The binder covered a patch of a RidA family protein from Pseudomonadota where an aspartate-rich loop ran alongside two helices bearing both polar and hydrophobic side chains. It was an antibody Fv, made of heavy-chain (HC) and light-chain (LC) variable domains. All structures and binding effects here came from computation rather than measurement.

Target: MTLQKKLHRSGPYADLFSQGVQVDNTLYLAGQVGMDDSGSIPDDLLSQMTLAYQNVASVLAEFGAGMDNIVDETWFVTDVNDCMAQVEALFTQRHMIYGKAPEVSQTLVQIGALVDPALKIEIKCIAVLG

Starting binder: VH: EVKLHQSGAELVNPGASVKISCKAPGYKSTRLRLEWVKQRPGHGLEWIGEIQLKNGNANYNEKFKDKATFTADTSSNTAYMQLSSLTSDDSAVYYCAKDRFRYWGQGTTVTVSS VL: DIELTQSPSSMYASLGERVTITCKASQDIFTLLNWFQQKPGKSPKTLIYHVIQLMDGVPSRFSGSGSGQDYSLIISSLEFEDMGIYYCLQTQKKPLTFGGGTKLELK

Predicted complex (target, then binder):
């Protein structure tokens, strides 16, 4: 039996890895950062989180999916103390982004670095098609 | 960082060019982007584009790509906008802004004589 | 381009009154919406960024709400210094675009 994969590749790393991989009804998404399509990175964590979710939603749309298909997310942050100091604002914004109380499991961890020193957060998601 | 400082008001002839400066004193980030905005009575506010000071990379609103040219001087944290082939439609107040419009400059009034 | 429609275009309100200004986007802007105030002859001053984040020095009577396409600026108890024009701005998609403004005048 050969594993059947449906791939989506976009952006500057399309030749290196898939931004989304579907196996059966499960979507495995590459981590997304707070960078817009021009390469601009906002100074603040909340803006970066919001853009990261926008980038997640864009990849989901390529598979006919949306934010409500996400079942698991991981936040990789470069400064967990800074993140926790504003966690109420961040999670209020996240609730607004999902449009309801999110039905997802979550991990939030600090890491040593992201690929660009300006980046404060990367969001990794797994989604399931209905 | 508190203020953006823009160059003073300009009175210019039709067909000429003008260069406006926007300085962000004391700003240390290598990711500083400056936004440029045009404001005319009756025409609202229009985004002209943006420039990253470190590398000079610019993005232009398509409407302004043949009107405005952005440059930067990283050593002085200064961005420049040149407006070319001026007409009366270019008479406006021009603002710079930083940090995704969290902070605004004081504005530069450009008046193109009739 | 994303169109932002503000309502009302102008209004009169009394001191102490609760004021609500709305901004409707032509598509989902993913909470990437700022509010700024401009007084006559002055440069803009950002009050709120990303819907709910109050800029330093902005009084707590200012707040924001909304998601998707529908956003609001709220002044809980109007003060004399709040006169001016209020604008929304979306930063989700280039070209960045502005609402048409709401002129707020005191009775």
């Amino acid at each position: 039996m050969t594993l059947q994969k449906k791939l989506h590749r976009s952006g500057p790393y399309a030749d290196l890895f898939s931004q989304g991989v579907q196996v059966d009804n499960t979507l495995y998404l590459a981590g997304q950062v707070g960078m817009d399509d021009s390469g601009s990175i906002p100074d603040d964590l909340l803006s970066q989180m919001t853009l990261a979710y926008q980038n997640v939603a864009s990849v989901l749309a390529e598979f006919g999916a949306g934010m409500d298909n996400i079942v698991d997310e991981t936040w990789f942050v470069t400064d967990v103390n800074d993140c926790m100091a504003q966690v109420e604002a961040l999670f209020t914004q996240r609730h607004m982004i999902y449009g309801k109380a999110p039905e997802v499991s979550q991990t939030l961890v600090q890491i040593g670095a992201l690929v660009d020193p300006a980046l404060k957060i990367e969001i990794k998601c797994i989604a399931v098609l209905g | 960082e508190v203020k953006l400082h823009q160059s003073g008001a300009e009175l210019v002839n039709p067909g000429a060019s003008v260069k406006i400066s926007c300085k962000a004193p004391g700003y240390k980030s290598t990711r500083l982007r400056l936004e440029w905005v045009k404001q005319r009575p009756g025409h609202g506010l229009e985004w002209i584009g943006e420039i990253q000071l470190k590398n000079g990379n610019a993005n232009y609103n398509e409407k302004f790509k043949d009107k405005a040219t952005f440059t930067a001087d990283t050593s002085s944290n200064t961005a420049y906008m040149q407006l070319s082939s001026l007409t009366s439609d270019d008479s406006a107040v021009y603002y710079c802004a930083k940090d995704r419009f969290r902070y605004w400059g004081q504005g530069t009034t450009v008046t193109v004589s009739s | 381009d994303i169109e932002l429609t503000q309502s009302p275009s102008s209004m009169y309100a009394s001191l102490g009154e609760r004021v609500t200004i709305t901004c409707k986007a032509s598509q989902d802007i993913f909470t990437l919406l700022n509010w700024f105030q401009q007084k006559p002859g002055k440069s803009p001053k950002t009050l709120i960024y990303h819907v709910i984040q109050l800029m330093d020095g902005v009084p707590s009577r200012f707040s924001g709400s909304g998601s998707g396409q529908d956003y609001s600026l709220i002044i809980s108890s109007l003060e004399f210094e709040d006169m001016g024009i209020y604008y929304c701005l979306q930063t989700q998609k280039k070209p960045l675009t502005f609402g048409g403004g709401t002129k707020l005048e005191l009775k």

Numbering runs sequentially along each chain, not by an antibody scheme, and residues without HC or LC belong to the target. Each design was built on the reference, the best binder up to that point, beginning with the starting one.

Against the target, LC F30Y + LC Y49R + LC I52V was predicted to perform far worse than the reference. LC F30 had rested against Y53, Q54, A57 and I97, LC I52 against T92 and M96, and LC Y49 had only grazed D44 and S47. The variant could not be placed reliably, leaving the cause open.

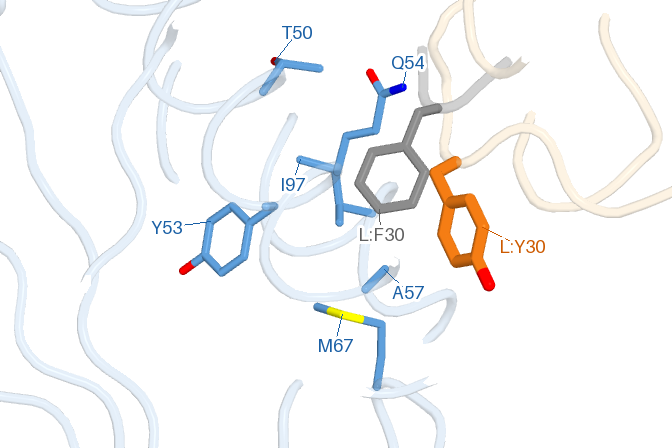
LC F30Y near T50, Y53, Q54, A57 and I97, with the old side chain gray, the new one orange and target residues blue. Here and below, any dashes link polar atoms that lie close in one sampled model; the discussion ignores those that don't recur across predictions.

Swapping in HC S29K + LC L32Q left a much weaker predicted binder. HC S29 had brushed D43, and LC L32 had leaned on T50. No dependable pose emerged, although replacing leucine with a polar amide may have cost hydrophobic contact.

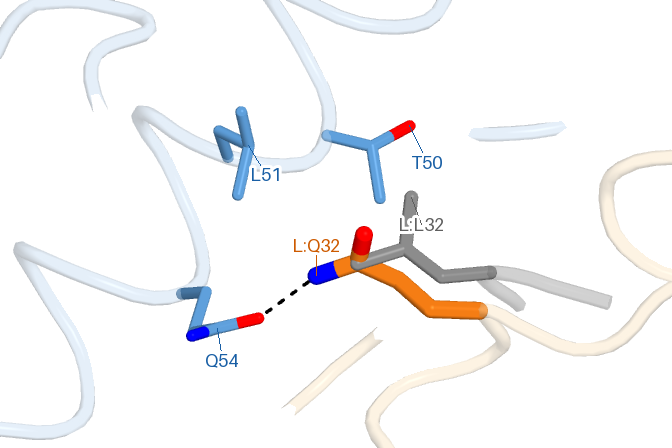
LC L32Q beside T50, L51 and Q54.

Computed binding strength for HC S29N + LC F30W was higher than for the reference. HC N29 hydrogen-bonded to the I41 backbone, while the larger ring of LC W30 kept the phenylalanine's partners and reached M67. Nearby, HC R31 gained a backbone-to-backbone hydrogen bond with I41 and contact with D116. Either substitution could have helped, and both were carried forward.

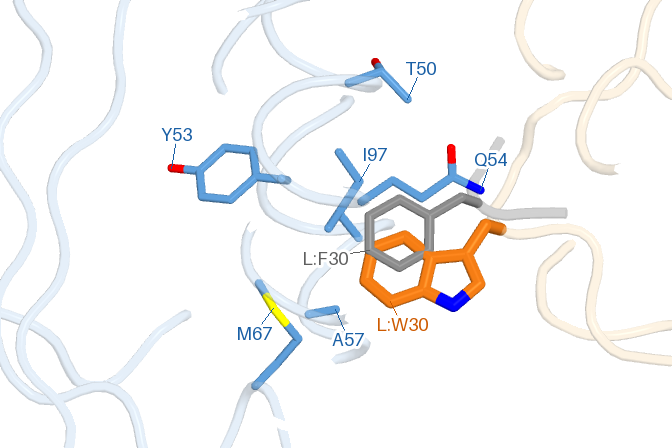
LC F30W among Y53, Q54, A57, M67 and I97.

After LC L32W, the binder was expected to bind more tightly. Where leucine had met only T50, tryptophan spread over S47, T50 and L51 and hydrogen-bonded to Q54. An indole offers a broad face and an NH donor, which plausibly suited this partly polar helix. This design became the reference.

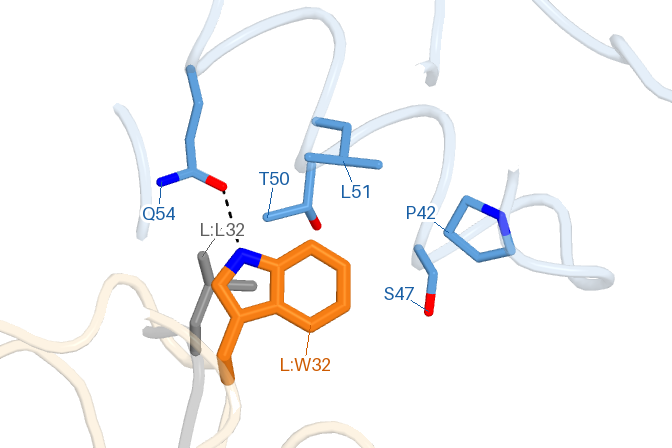
LC L32W with P42, S47, T50, L51 and Q54.

As for HC R33K + HC R100K + HC R102Q, the binder ended up binding far worse in the prediction. HC R33 and HC R100 had both formed salt bridges with D36, while HC R102 had skimmed D44. Lysine keeps the charge but lacks arginine's reach and forked hydrogen bonding. With no trustworthy pose, that explanation stayed tentative.

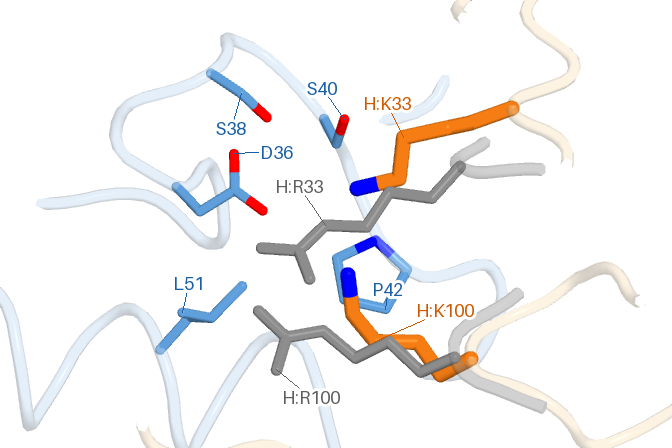
HC R100K and HC R33K near D36, S38, S40 and P42, with the variant laid onto the earlier pose.

The HC R33I + LC T31K + LC K94N variant performed far below the reference in the model. It removed one charge paired with D36 and the threonine that had hydrogen-bonded to Q93, whereas LC K94 had been marginal, near S38. The new arrangement was too uncertain to apportion blame.

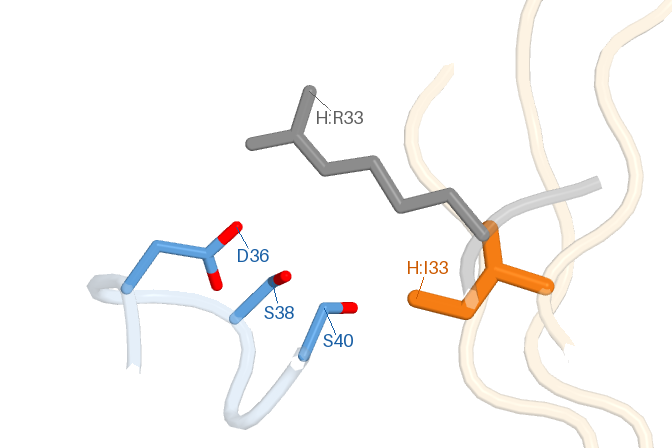
HC R33I near D36, S38 and S40, with the variant laid onto the earlier pose.

Introducing LC H50F + LC I52G + LC K94N made for a far weaker predicted binder. LC F50 occupied the histidine's site but could not reproduce its hydrogen bonds to S47, T50 and Q93. LC G52 gave up contact with A89, and LC N94 found no lasting partner. HC N29 and HC R31 also lost their bonds to the I41 backbone, suggesting that the disturbance spread across the interface.

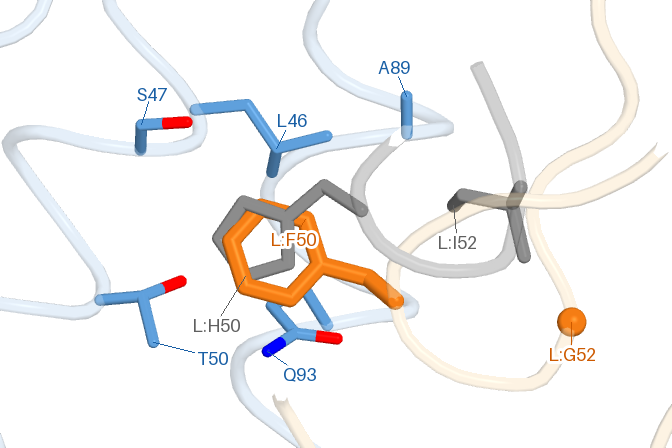
LC H50F and LC I52G with L46, S47, T50, A89 and Q93.

Predicted binding strength for HC R33K + HC R102Q fell far below that of the reference. The altered residues had faced D36 and D44, and again no reliable pose was found. Keeping HC R100 was therefore not enough to rescue this pair.

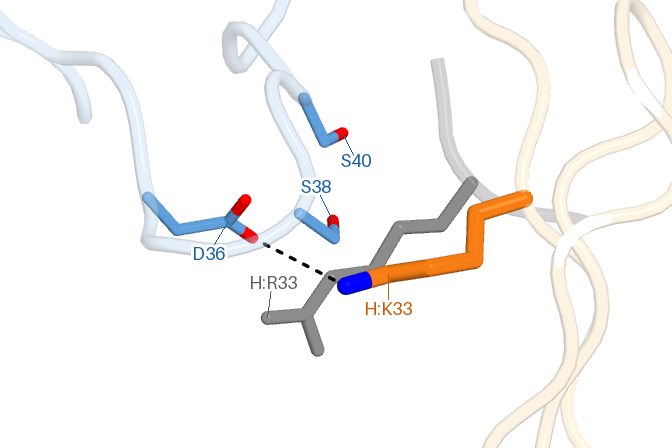
HC R33K near D36, S38 and S40.

After HC R33K + LC Q92S, the binder was expected to bind about as before. HC K33 preserved the D36 salt bridge and added contact with S40, while the shorter LC S92 surrendered a hydrogen bond to Q54. Lysine could evidently serve here in some combinations. The reference stayed unchanged.

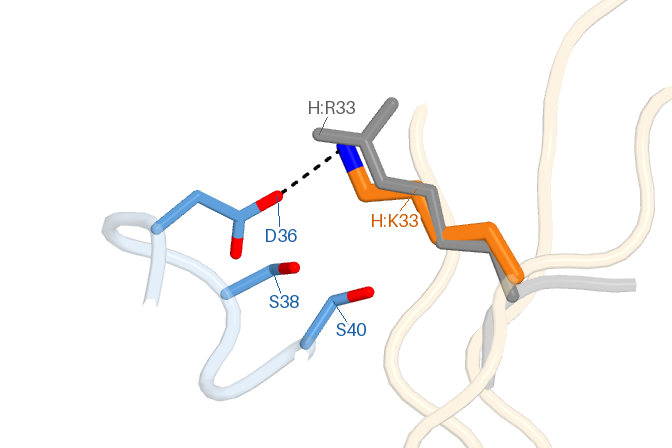
HC R33K with D36, S38 and S40.

With HC R31N + HC R33K + LC W32M, the binder ended up with worse modelled binding. HC R31 had bonded to the G39 and I41 backbone and paired with D116, but asparagine merely grazed A118. HC K33 missed D36 this time, and LC M32 retained T50 and L51 while losing S47 and the Q54 hydrogen bond. Any of these losses could have mattered.

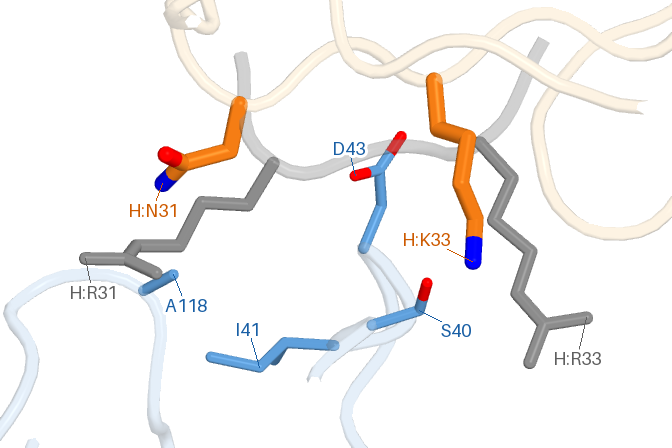
HC R31N and HC R33K near S40, I41, D43 and A118, with the old binder laid onto the new pose.

Against the target, HC R102Q + LC T31V + LC Q92S was predicted to outperform the reference. HC Q102 hydrogen-bonded to D44 and S47, where arginine had hardly engaged. LC V31 traded a hydrogen bond to Q93 for hydrophobic contact with M96, and LC S92 let go of Q54. Elsewhere, HC K98 gained a salt bridge with D43 as HC R100 lost its own with D36. All three substitutions were kept, with no way to divide the credit. HC R102Q had earlier fared badly alongside HC R33K, so context apparently mattered.

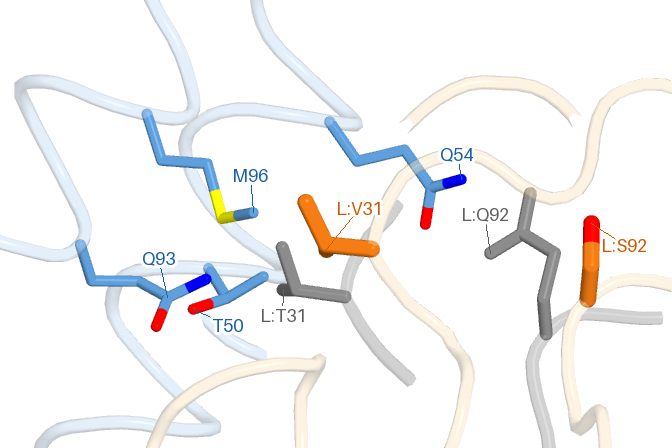
LC T31V and LC Q92S with T50, Q54, Q93 and M96.

Swapping in HC R31N + LC W30G gave a far weaker binder by prediction. HC R31 had lain along M35 and I41 and paired with D116, while LC W30 had covered T50, Q54 and I97. No credible pose remained, perhaps because a large anchor had gone from each chain.

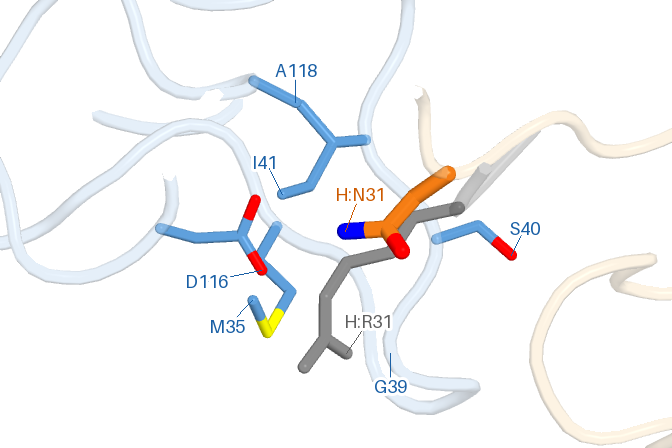
HC R31N near M35, G39, I41 and D116, with the variant laid onto the earlier pose.

Modelled binding strength for HC N29R + HC R33H was lower than for the reference. HC R29 lost the asparagine's hydrogen bonds to D43 and the I41 backbone, so a positive charge near an acidic loop was no guarantee of pairing. HC H33 bonded to S38 and S40 instead of D36, which HC R100 took up again. The compact asparagine may simply have fitted better.

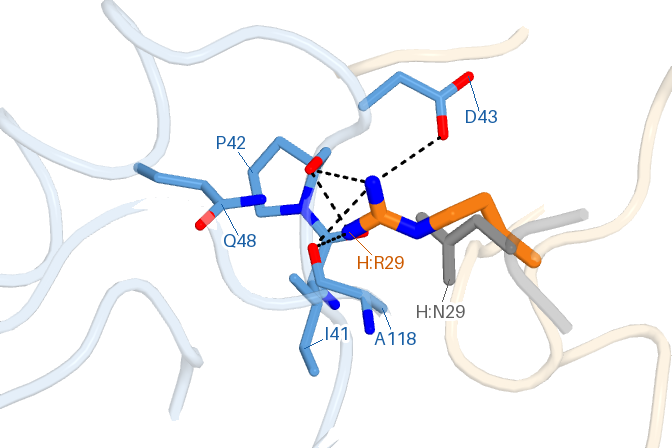
HC N29R near I41, P42, D43 and A118.

After HC R31Y + HC Q52G + HC D99E, the binder was expected to bind more loosely. HC Y31 still reached I41 and D116, but a hydrogen bond replaced the salt bridge. HC G52 lost the glutamine's hold on S40 and the G39 backbone. HC E99 kept the bond to the D43 backbone and remained close to the like-charged D44, while HC K98 lost D43. Weaker charge pairing was one possible cause.

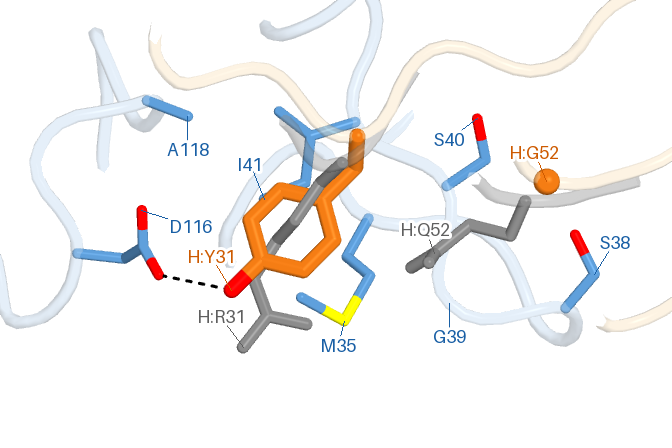
HC R31Y and HC Q52G with M35, G39, S40, I41 and D116.

As for LC I52H, the binder ended up worse in computed binding. Histidine kept M96 and added a hydrogen bond to Q93, but lost T92. The new bond apparently did not repay the loss of a branched hydrophobic side chain fitted against this helix.

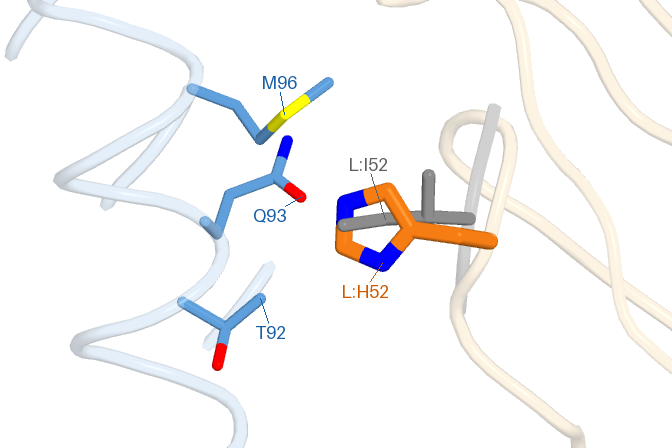
LC I52H beside T92, Q93 and M96.

The HC L32I + LC I52F variant was predicted to perform worse than the reference. HC I32 stayed as peripheral to I41 and D43 as leucine had been. LC F52 met M96 but not T92, and LC V31 and LC V51 both lost M96. Together with the histidine result, this suggested that shape mattered here as well as hydrophobicity.

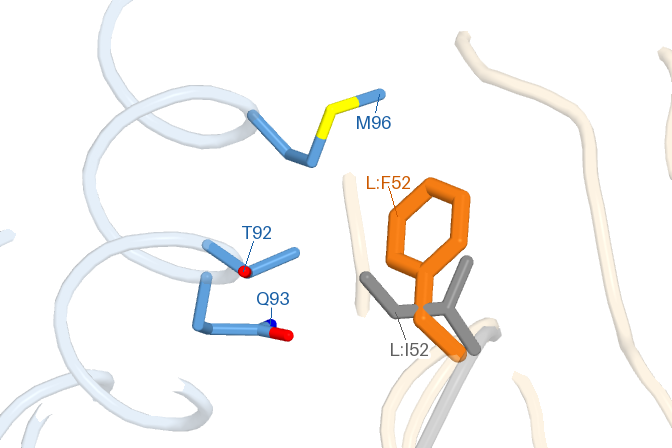
LC I52F beside T92, Q93 and M96.

Introducing HC Y27F + HC L32R + LC W32A left a much weaker predicted binder. HC position 27 had no lasting contact either way, and HC R32 gained a salt bridge with D43, although HC D99 lost its bond to that residue's backbone. LC A32 abandoned T50, L51 and the Q54 hydrogen bond. Losing the indole was the likeliest cause, given its earlier benefit on its own.

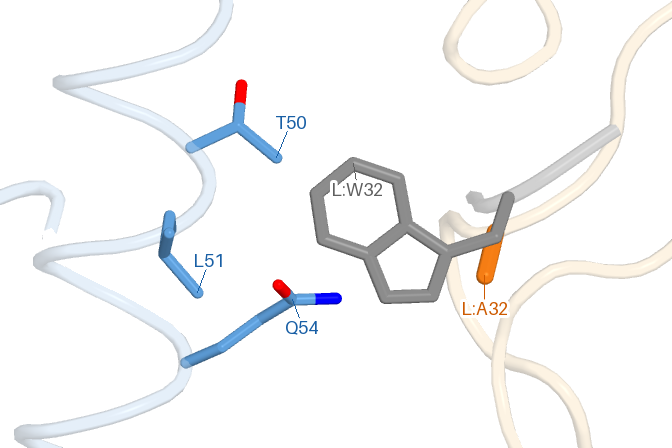
LC W32A beside T50, L51 and Q54.

The best design overall carried HC S29N + HC R102Q + LC F30W + LC T31V + LC L32W + LC Q92S. It was predicted to bind far better than the starting binder, with a confidently modelled interface.

Final binder: VH: EVKLHQSGAELVNPGASVKISCKAPGYKNTRLRLEWVKQRPGHGLEWIGEIQLKNGNANYNEKFKDKATFTADTSSNTAYMQLSSLTSDDSAVYYCAKDRFQYWGQGTTVTVSS VL: DIELTQSPSSMYASLGERVTITCKASQDIWVWLNWFQQKPGKSPKTLIYHVIQLMDGVPSRFSGSGSGQDYSLIISSLEFEDMGIYYCLQTSKKPLTFGGGTKLELK

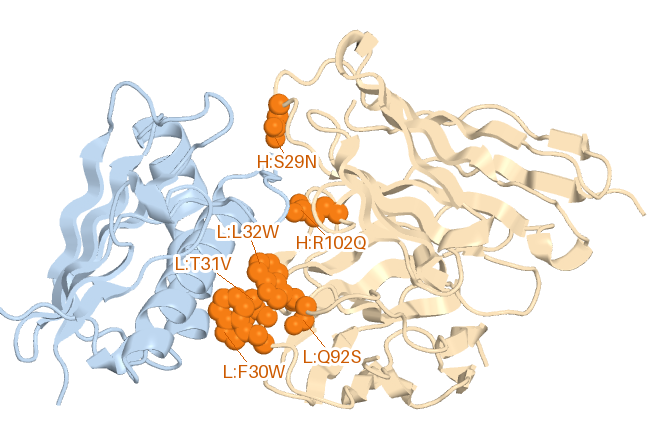
The final complex, with the target pale blue, the binder pale orange and side chains that differ from the start as orange spheres.

On the helices, the predictions favored large aromatics beside compact hydrophobic residues. The clearest case was tryptophan at LC 32, covering T50 and L51 and hydrogen-bonding to Q54. Tryptophan at LC 30 extended the coverage to I97, LC V31, LC V51 and LC I52 gathered around M96, and LC H50 lay against L46 and S47.

On the loops, they favored well-placed charges and hydrogen bonds: HC R31 for D116 and the G39 and I41 backbone, HC R33 for D36, and HC K98 for D43. Neutral amides completed the set, with HC N29 at I41 and D43, HC Q52 at G39, and HC Q102 at D44 and S47. Most of these preferences rested on combined substitutions and were correspondingly less certain.

The predictions argued against shrinking either tryptophan, replacing HC R31, or putting a ring or glycine at LC 52. They also showed that an extra salt bridge or hydrogen bond was no assurance of improvement when close-fitting contacts were lost along with it.